Student: The target is an anti-sigma factor antagonist from Cyanophyceae, possibly one domain of the full protein, and the binder is a 67-residue minibinder.
Target sequence: MQVFSLPHQVEVVQLSGHLNAAHADAFRDQLIAAVSSGESTALLLDMSQVESMDSAGLMVLVSALSLAQSLNRPLNLCSVSAPVRIILELTQLDRLFPIFKDRAACETAQV
Starting binder sequence: PSKRKKRLMKTLEKILDRLIKLIARISAIEEEEDEDDEDLAKLIKSIRKYVREINEIIKKIFADNSN
Every structure and every binding outcome we discuss is computed, not measured in a laboratory. The first mutant is L19I, in helix 1 of the binder, and the baseline is the starting design. Which describes it better: a stronger binder or a weaker one?

Tutor: Neither; it is predicted to bind equivalently. Binder L19 rests against target T91, and I19 does the same. Isoleucine is as greasy as leucine and about the same size, which probably explains why the swap is tolerated. Elsewhere, binder N65 gains H-bonds to target S66 and Q69, while binder D17 loses its H-bond to S55 and F62 loses V62. The baseline stays the starting design.

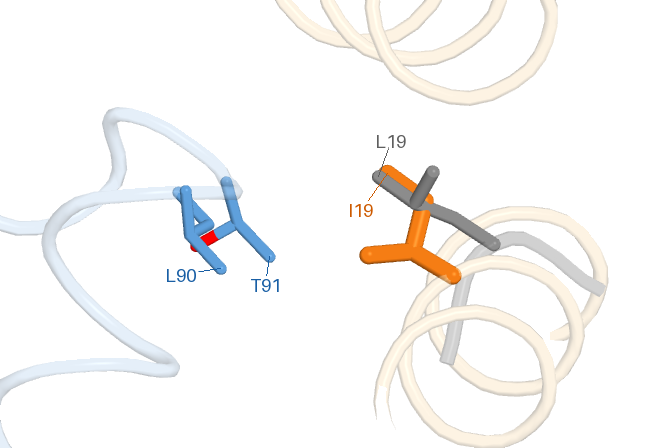
Close-up of L19I with target residues L90 and T91; the old side chain is gray, the new one orange and the target blue. These views use one predicted model apiece and draw its polar contacts as dashes; the text follows the consensus of the predictions, so the two can differ.

Student: Next is E13H, also in helix 1. Would it leave the binder binding the target any differently from the baseline?

Tutor: Yes, more strongly, by prediction. E13 lies against target S55 and M59. H13 keeps both neighbors, adds A56, and makes an H-bond to S55. A likely reason is charge: glutamate's negative charge disappears from a spot close to target D54, and histidine can still offer both a ring and polar atoms. E13H is carried forward, so the baseline now has H13.

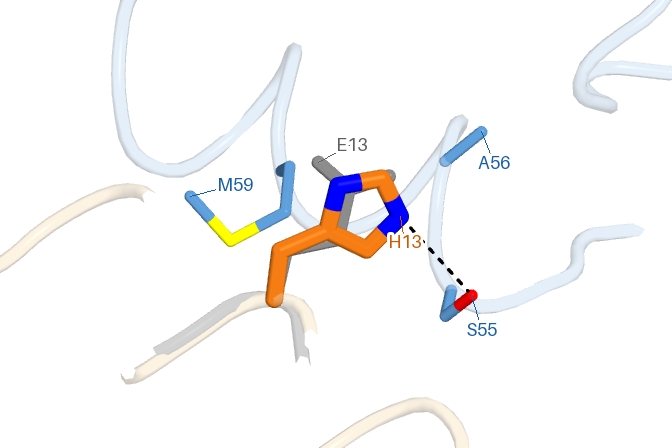
Close-up of E13H with target residues S55, A56 and M59.

Student: Now F62L, near the end of helix 2. Rank it against the baseline: which is the stronger binder?

Tutor: Neither; the two look equivalent in the predictions. That is instructive, because the contacts do change. F62 reaches target V62, L65, S66 and Q69, whereas the smaller L62 keeps only Q69. Leucine is still nonpolar, which may be enough here, but the contacts alone would have suggested a loss. The baseline keeps F62.

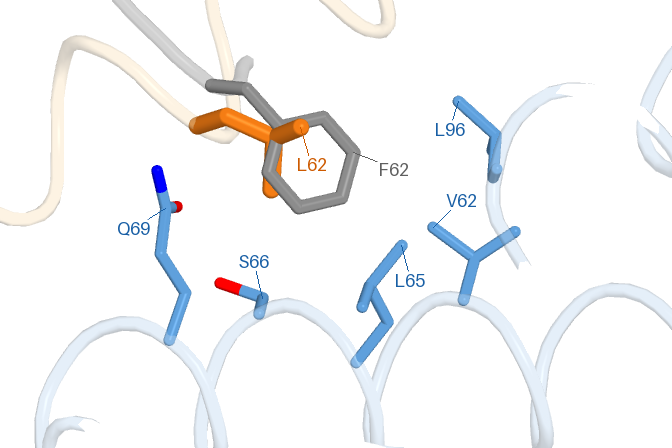
Close-up of F62L with target residues V62, L65, S66, Q69 and L96.

Student: I54S is in helix 2 as well. If it were adopted, would it be worth keeping for binding?

Tutor: Not especially; predicted binding barely changes. I54 only grazes target T91 and L93, and S54 only grazes T91, so little is at stake directly. Around it the contacts reshuffle: binder I20 picks up L58 and V51 picks up T91, while M9 loses V62, L16 loses T91 and I58 loses L93. A side chain at the margin of the interface probably has little to give up when it becomes small and polar. I54 stays in the baseline.

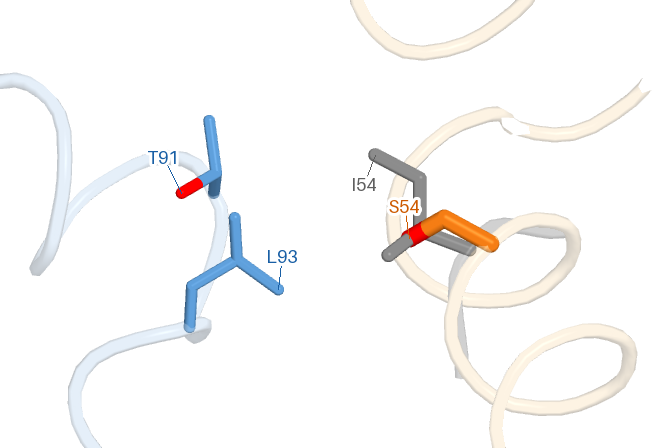
Close-up of I54S with target residues T91 and L93.

Student: What about I47K, further up helix 2? Is binding impaired by it?

Tutor: Not at all; it is predicted to be enhanced. Yet neither I47 nor K47 has a lasting contact with the target, so the contacts don't explain the gain. The mutation swaps a greasy side chain for a positively charged one, but how that helps is left open. I47K is carried forward, and the baseline now has both H13 and K47. In this baseline, binder N55 makes an H-bond to target Q92, and N65 makes H-bonds to S66 and Q69.

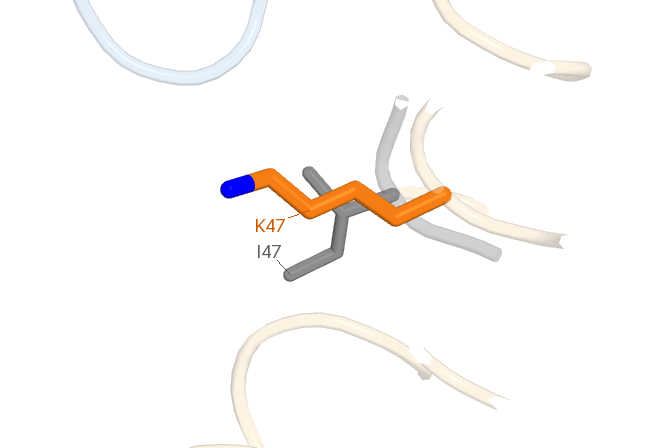
Close-up of I47K, with no target residue close enough to be drawn.

Student: Back in helix 1, L12V trims a side chain. Is this mutant predicted to bind the target more strongly?

Tutor: No, it appears to bind more weakly. Both L12 and V12 sit against target M59, so the contact survives in name. Valine is smaller, though, and probably fills the space beside M59 less well. Other contacts move too: L16 gains S55 and N65 gains S70, while N55 loses its H-bond to Q92 and I58 loses L93. The baseline keeps L12.

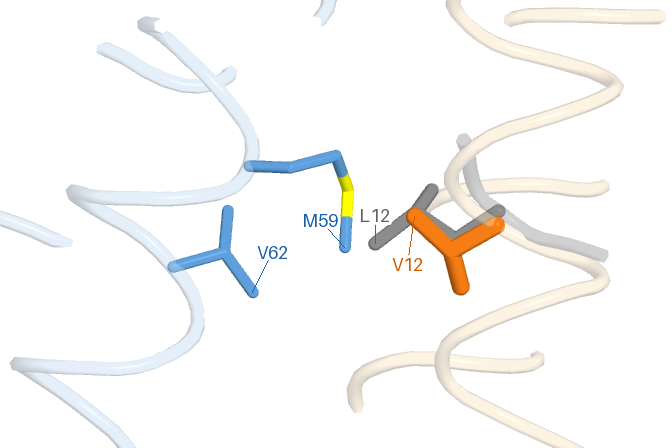
Close-up of L12V with target residues M59 and V62.

Student: F62Y returns to the position where leucine was tried. Which describes it better: a stronger binder than the baseline, or a weaker one?

Tutor: A weaker one, and the predicted drop is large. Y62 keeps target L65 and Q69 but loses V62 and S66. Lost contacts can't be the whole story, since leucine kept even fewer and came out level. What tyrosine adds is a polar hydroxyl, and that may suit this largely greasy patch poorly. Binder M9 also loses V62, I58 loses L93, and N55 loses its H-bond to Q92, while N65 gains S70. F62 stays.

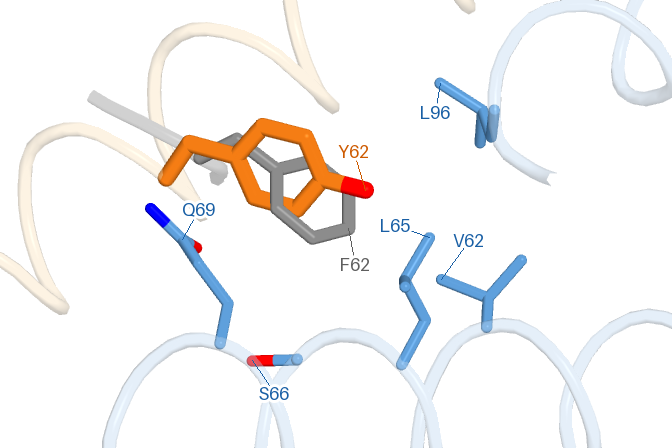
Close-up of F62Y with target residues V62, L65, S66, Q69 and L96.

Student: With N55E, helix 2 gains a negative charge. Would the binder bind the target any differently from the baseline?

Tutor: No, essentially no differently, according to the predictions. N55 makes an H-bond to target Q92; E55 gives that up for a salt bridge with target R95. Opposite charges make that pairing sensible, and one polar contact seems to have been traded for another at no net gain. N65 also loses its H-bond to the S66 side chain. The baseline keeps N55.

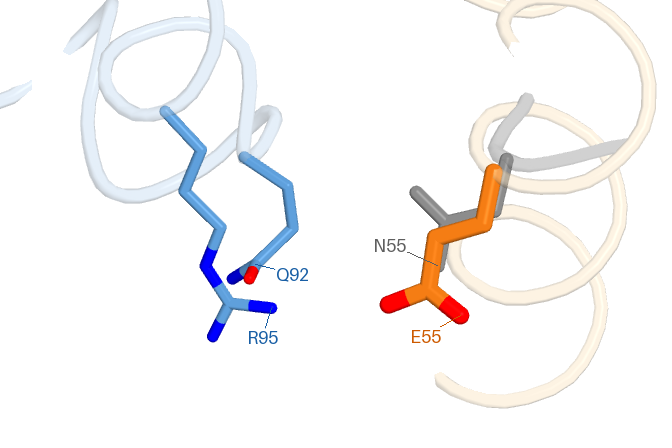
Close-up of N55E with target residues Q92 and R95.

Student: D39R reverses a charge at the start of helix 2. Rank it against the baseline.

Tutor: Neither comes out ahead; they are predicted to be equivalent. D39 has no steady contact with the target, and neither does R39. With nothing nearby to meet, even a full charge reversal seems to matter little. It makes a useful partner to I47K: two mutations away from the interface, of which only one changed the prediction. D39 stays.

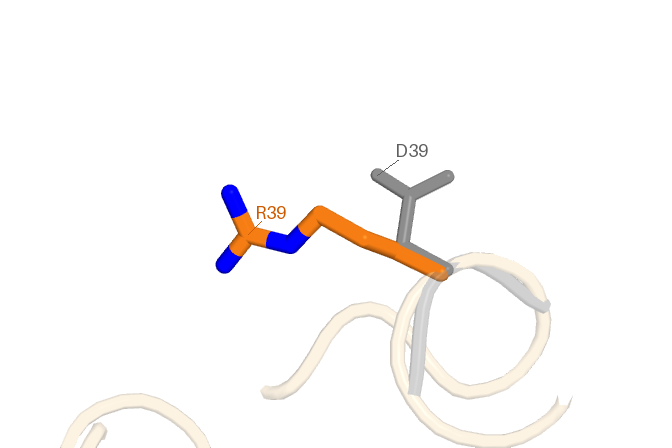
Close-up of D39R, with no target residue close enough to be drawn.

Student: F62M is a third option at position 62. Would it be worth keeping for binding?

Tutor: Not especially; predicted binding barely moves. M62 holds on to target L65, S66 and Q69, loses V62, and its backbone makes an H-bond to Q69. Like leucine, methionine is nonpolar, which fits the idea that this spot accepts greasy side chains of different shapes. N55 loses its H-bond to Q92 and I58 loses L93, without a visible penalty. The baseline keeps F62.

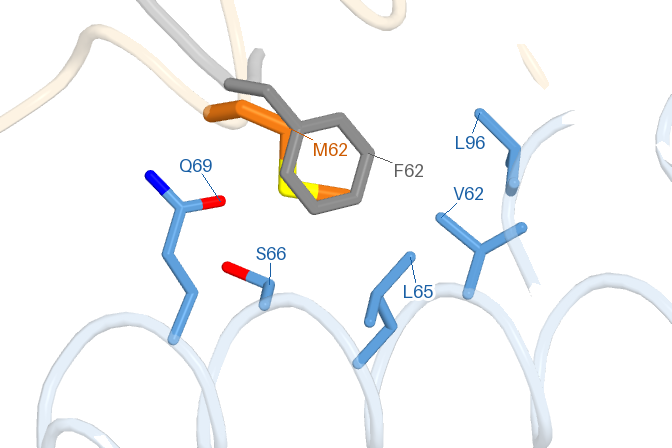
Close-up of F62M with target residues V62, L65, S66, Q69 and L96.

Student: I58L, one helical turn before F62, only rearranges a side chain. Is binding impaired by it?

Tutor: No, it is predicted to be preserved. I58 lies against target L93 and L96, and so does L58. The two side chains match in size and greasiness, so a level result is unsurprising. Binder F62 gains L96, while N55 loses its H-bond to Q92 and N65 loses those to S66. I58 stays.

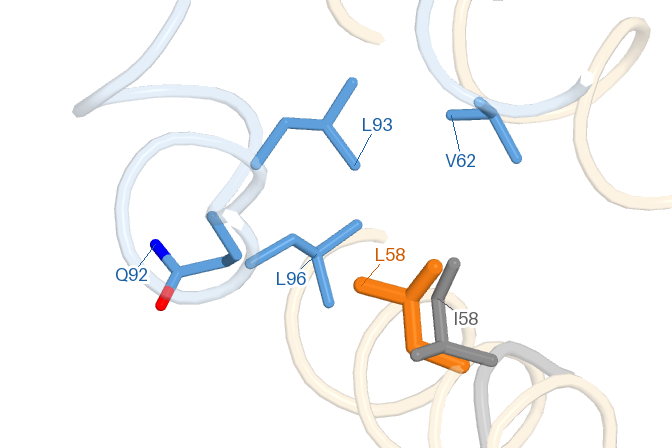
Close-up of I58L with target residues V62, Q92, L93 and L96.

Student: V51S puts a small polar residue in helix 2. Is it predicted to bind more strongly?

Tutor: No, it appears comparable. V51 rests against target Q92, and S51 hardly reaches it. N65 also loses its H-bonds to S66. Since Q92 is itself polar, a greasy partner there may be worth little, which would explain why serine costs nothing noticeable. The baseline keeps V51.

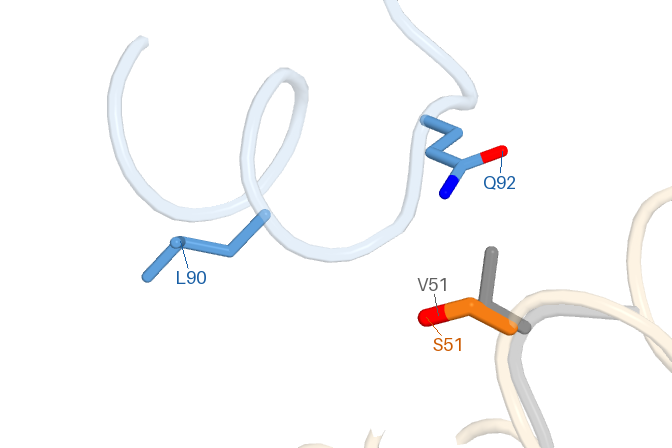
Close-up of V51S with target residues L90 and Q92.

Student: L19N revisits the helix 1 position where isoleucine was tried. Stronger binder than the baseline, or weaker?

Tutor: A weaker one, by prediction. L19 sits against target T91; N19 loses that and instead makes an H-bond to the backbone of L90. Binder I20 gains T91, and N55 loses its H-bond to Q92. Isoleucine held its own here and asparagine doesn't, so the position probably wants a greasy side chain, and the new H-bond doesn't make up for losing one. L19 stays.

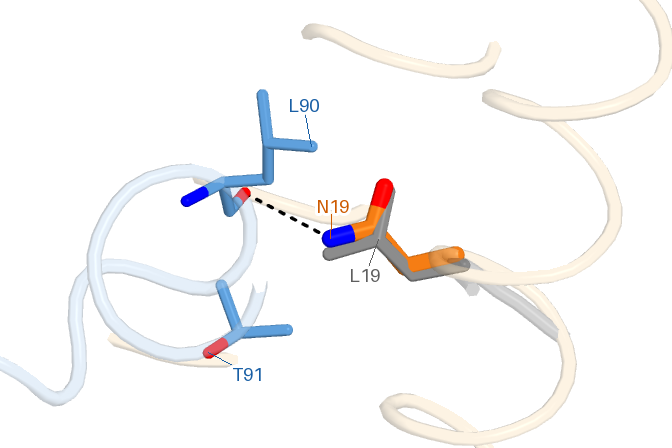
Close-up of L19N with target residues L90 and T91.

Student: N65D, near the binder's C-terminal end, turns an amide into an acid. Would it bind any differently from the baseline?

Tutor: No, essentially no differently, as far as the predictions show. That is striking, because N65 makes H-bonds to target Q69 and to both the side chain and backbone of S66, and D65 merely grazes Q69. The likely inference is that these H-bonds, at the edge of the interface, contribute little to predicted strength. The baseline keeps N65.

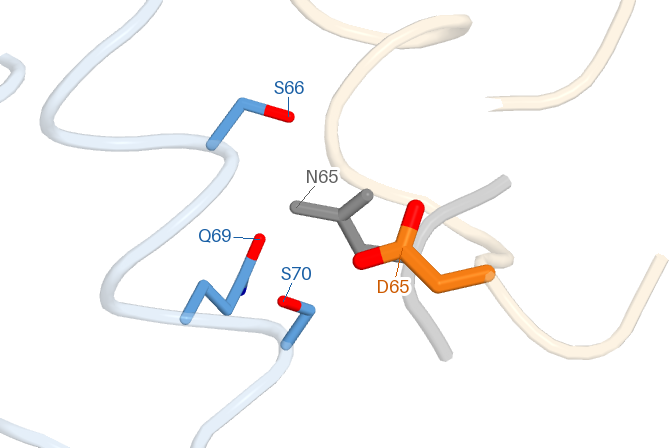
Close-up of N65D with target residues S66, Q69 and S70.

Student: I58V shortens the side chain that leucine replaced earlier. Which ranks higher, the mutant or the baseline?

Tutor: Neither; they are predicted to look equivalent. V58 keeps target L96 but loses L93. F62 gains L96, and N65 loses its H-bond to the S66 side chain. Valine is smaller but still greasy, and that seems to be enough at this position. I58 stays.

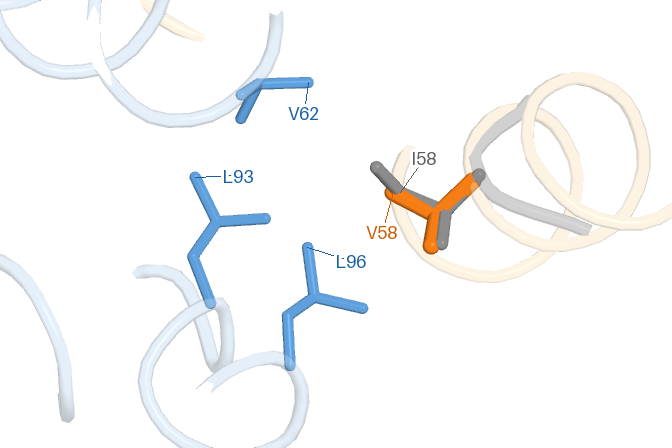
Close-up of I58V with target residues V62, L93 and L96.

Student: M9H brings a histidine into helix 1, one turn before H13. Would it be worth keeping?

Tutor: No, predicted binding declines with it. M9 rests against target M59 and V62. H9 keeps M59, loses V62, and picks up S63, including an H-bond to it. K5 loses its H-bond to S66, and N55 loses the one to Q92. Histidine is more polar than methionine, so it is probably a poorer match for the greasy V62 side of this site. M9 stays.

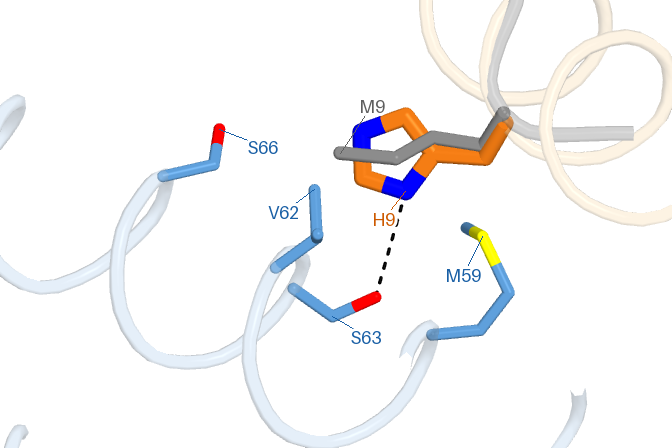
Close-up of M9H with target residues M59, V62, S63 and S66.

Student: So which design is the best overall?

Tutor: The baseline as it now stands: the starting design plus E13H and I47K. It is predicted to bind far more strongly than the start, with a confidently modelled interface. H13 still sits against target S55, A56 and M59, though its H-bond to S55 no longer appears in the final model, so that bond shouldn't get too much credit.
Final binder sequence: PSKRKKRLMKTLHKILDRLIKLIARISAIEEEEDEDDEDLAKLIKSKRKYVREINEIIKKIFADNSN

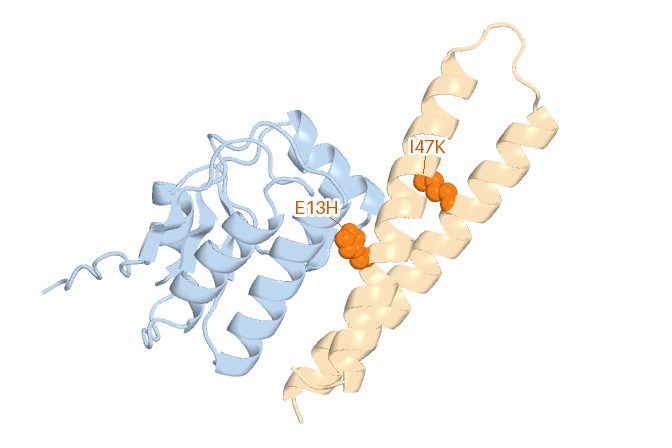
The whole final complex, with the target pale blue, the binder pale orange and the side chains that differ from the start shown as orange spheres.

Student: What does this target want from a binder?

Tutor: The predictions favor a greasy ridge along helix 1, facing target M59, V62, L90 and T91. M9 and L12 both lose ground when changed, to histidine and valine respectively, so keep them nonpolar and, at 12, full-sized. Position 19 accepts leucine or isoleucine but not asparagine. L16 also sits at the center, against L58, M59, T91 and L93, but it was never varied.

At position 13, beside S55 and M59, histidine is favored over glutamate; no other residue was tried there. In helix 2, position 62 takes phenylalanine, leucine or methionine, while tyrosine is predicted to be very costly. Position 58, near L93 and L96, takes isoleucine, leucine or valine.

The rim is more forgiving. Changes at 51, 54, 55 and 65 leave predicted binding about level, even when H-bonds vanish, so polar contacts there are poor places to look for large gains. Avoid trading a central greasy contact for an H-bond: L19N and M9H both did that, and both are predicted to be weaker. Finally, don't ignore positions away from the interface. Lysine at 47 is favored without touching the target, although arginine at 39 changes nothing, so such gains are hard to foresee from contacts alone.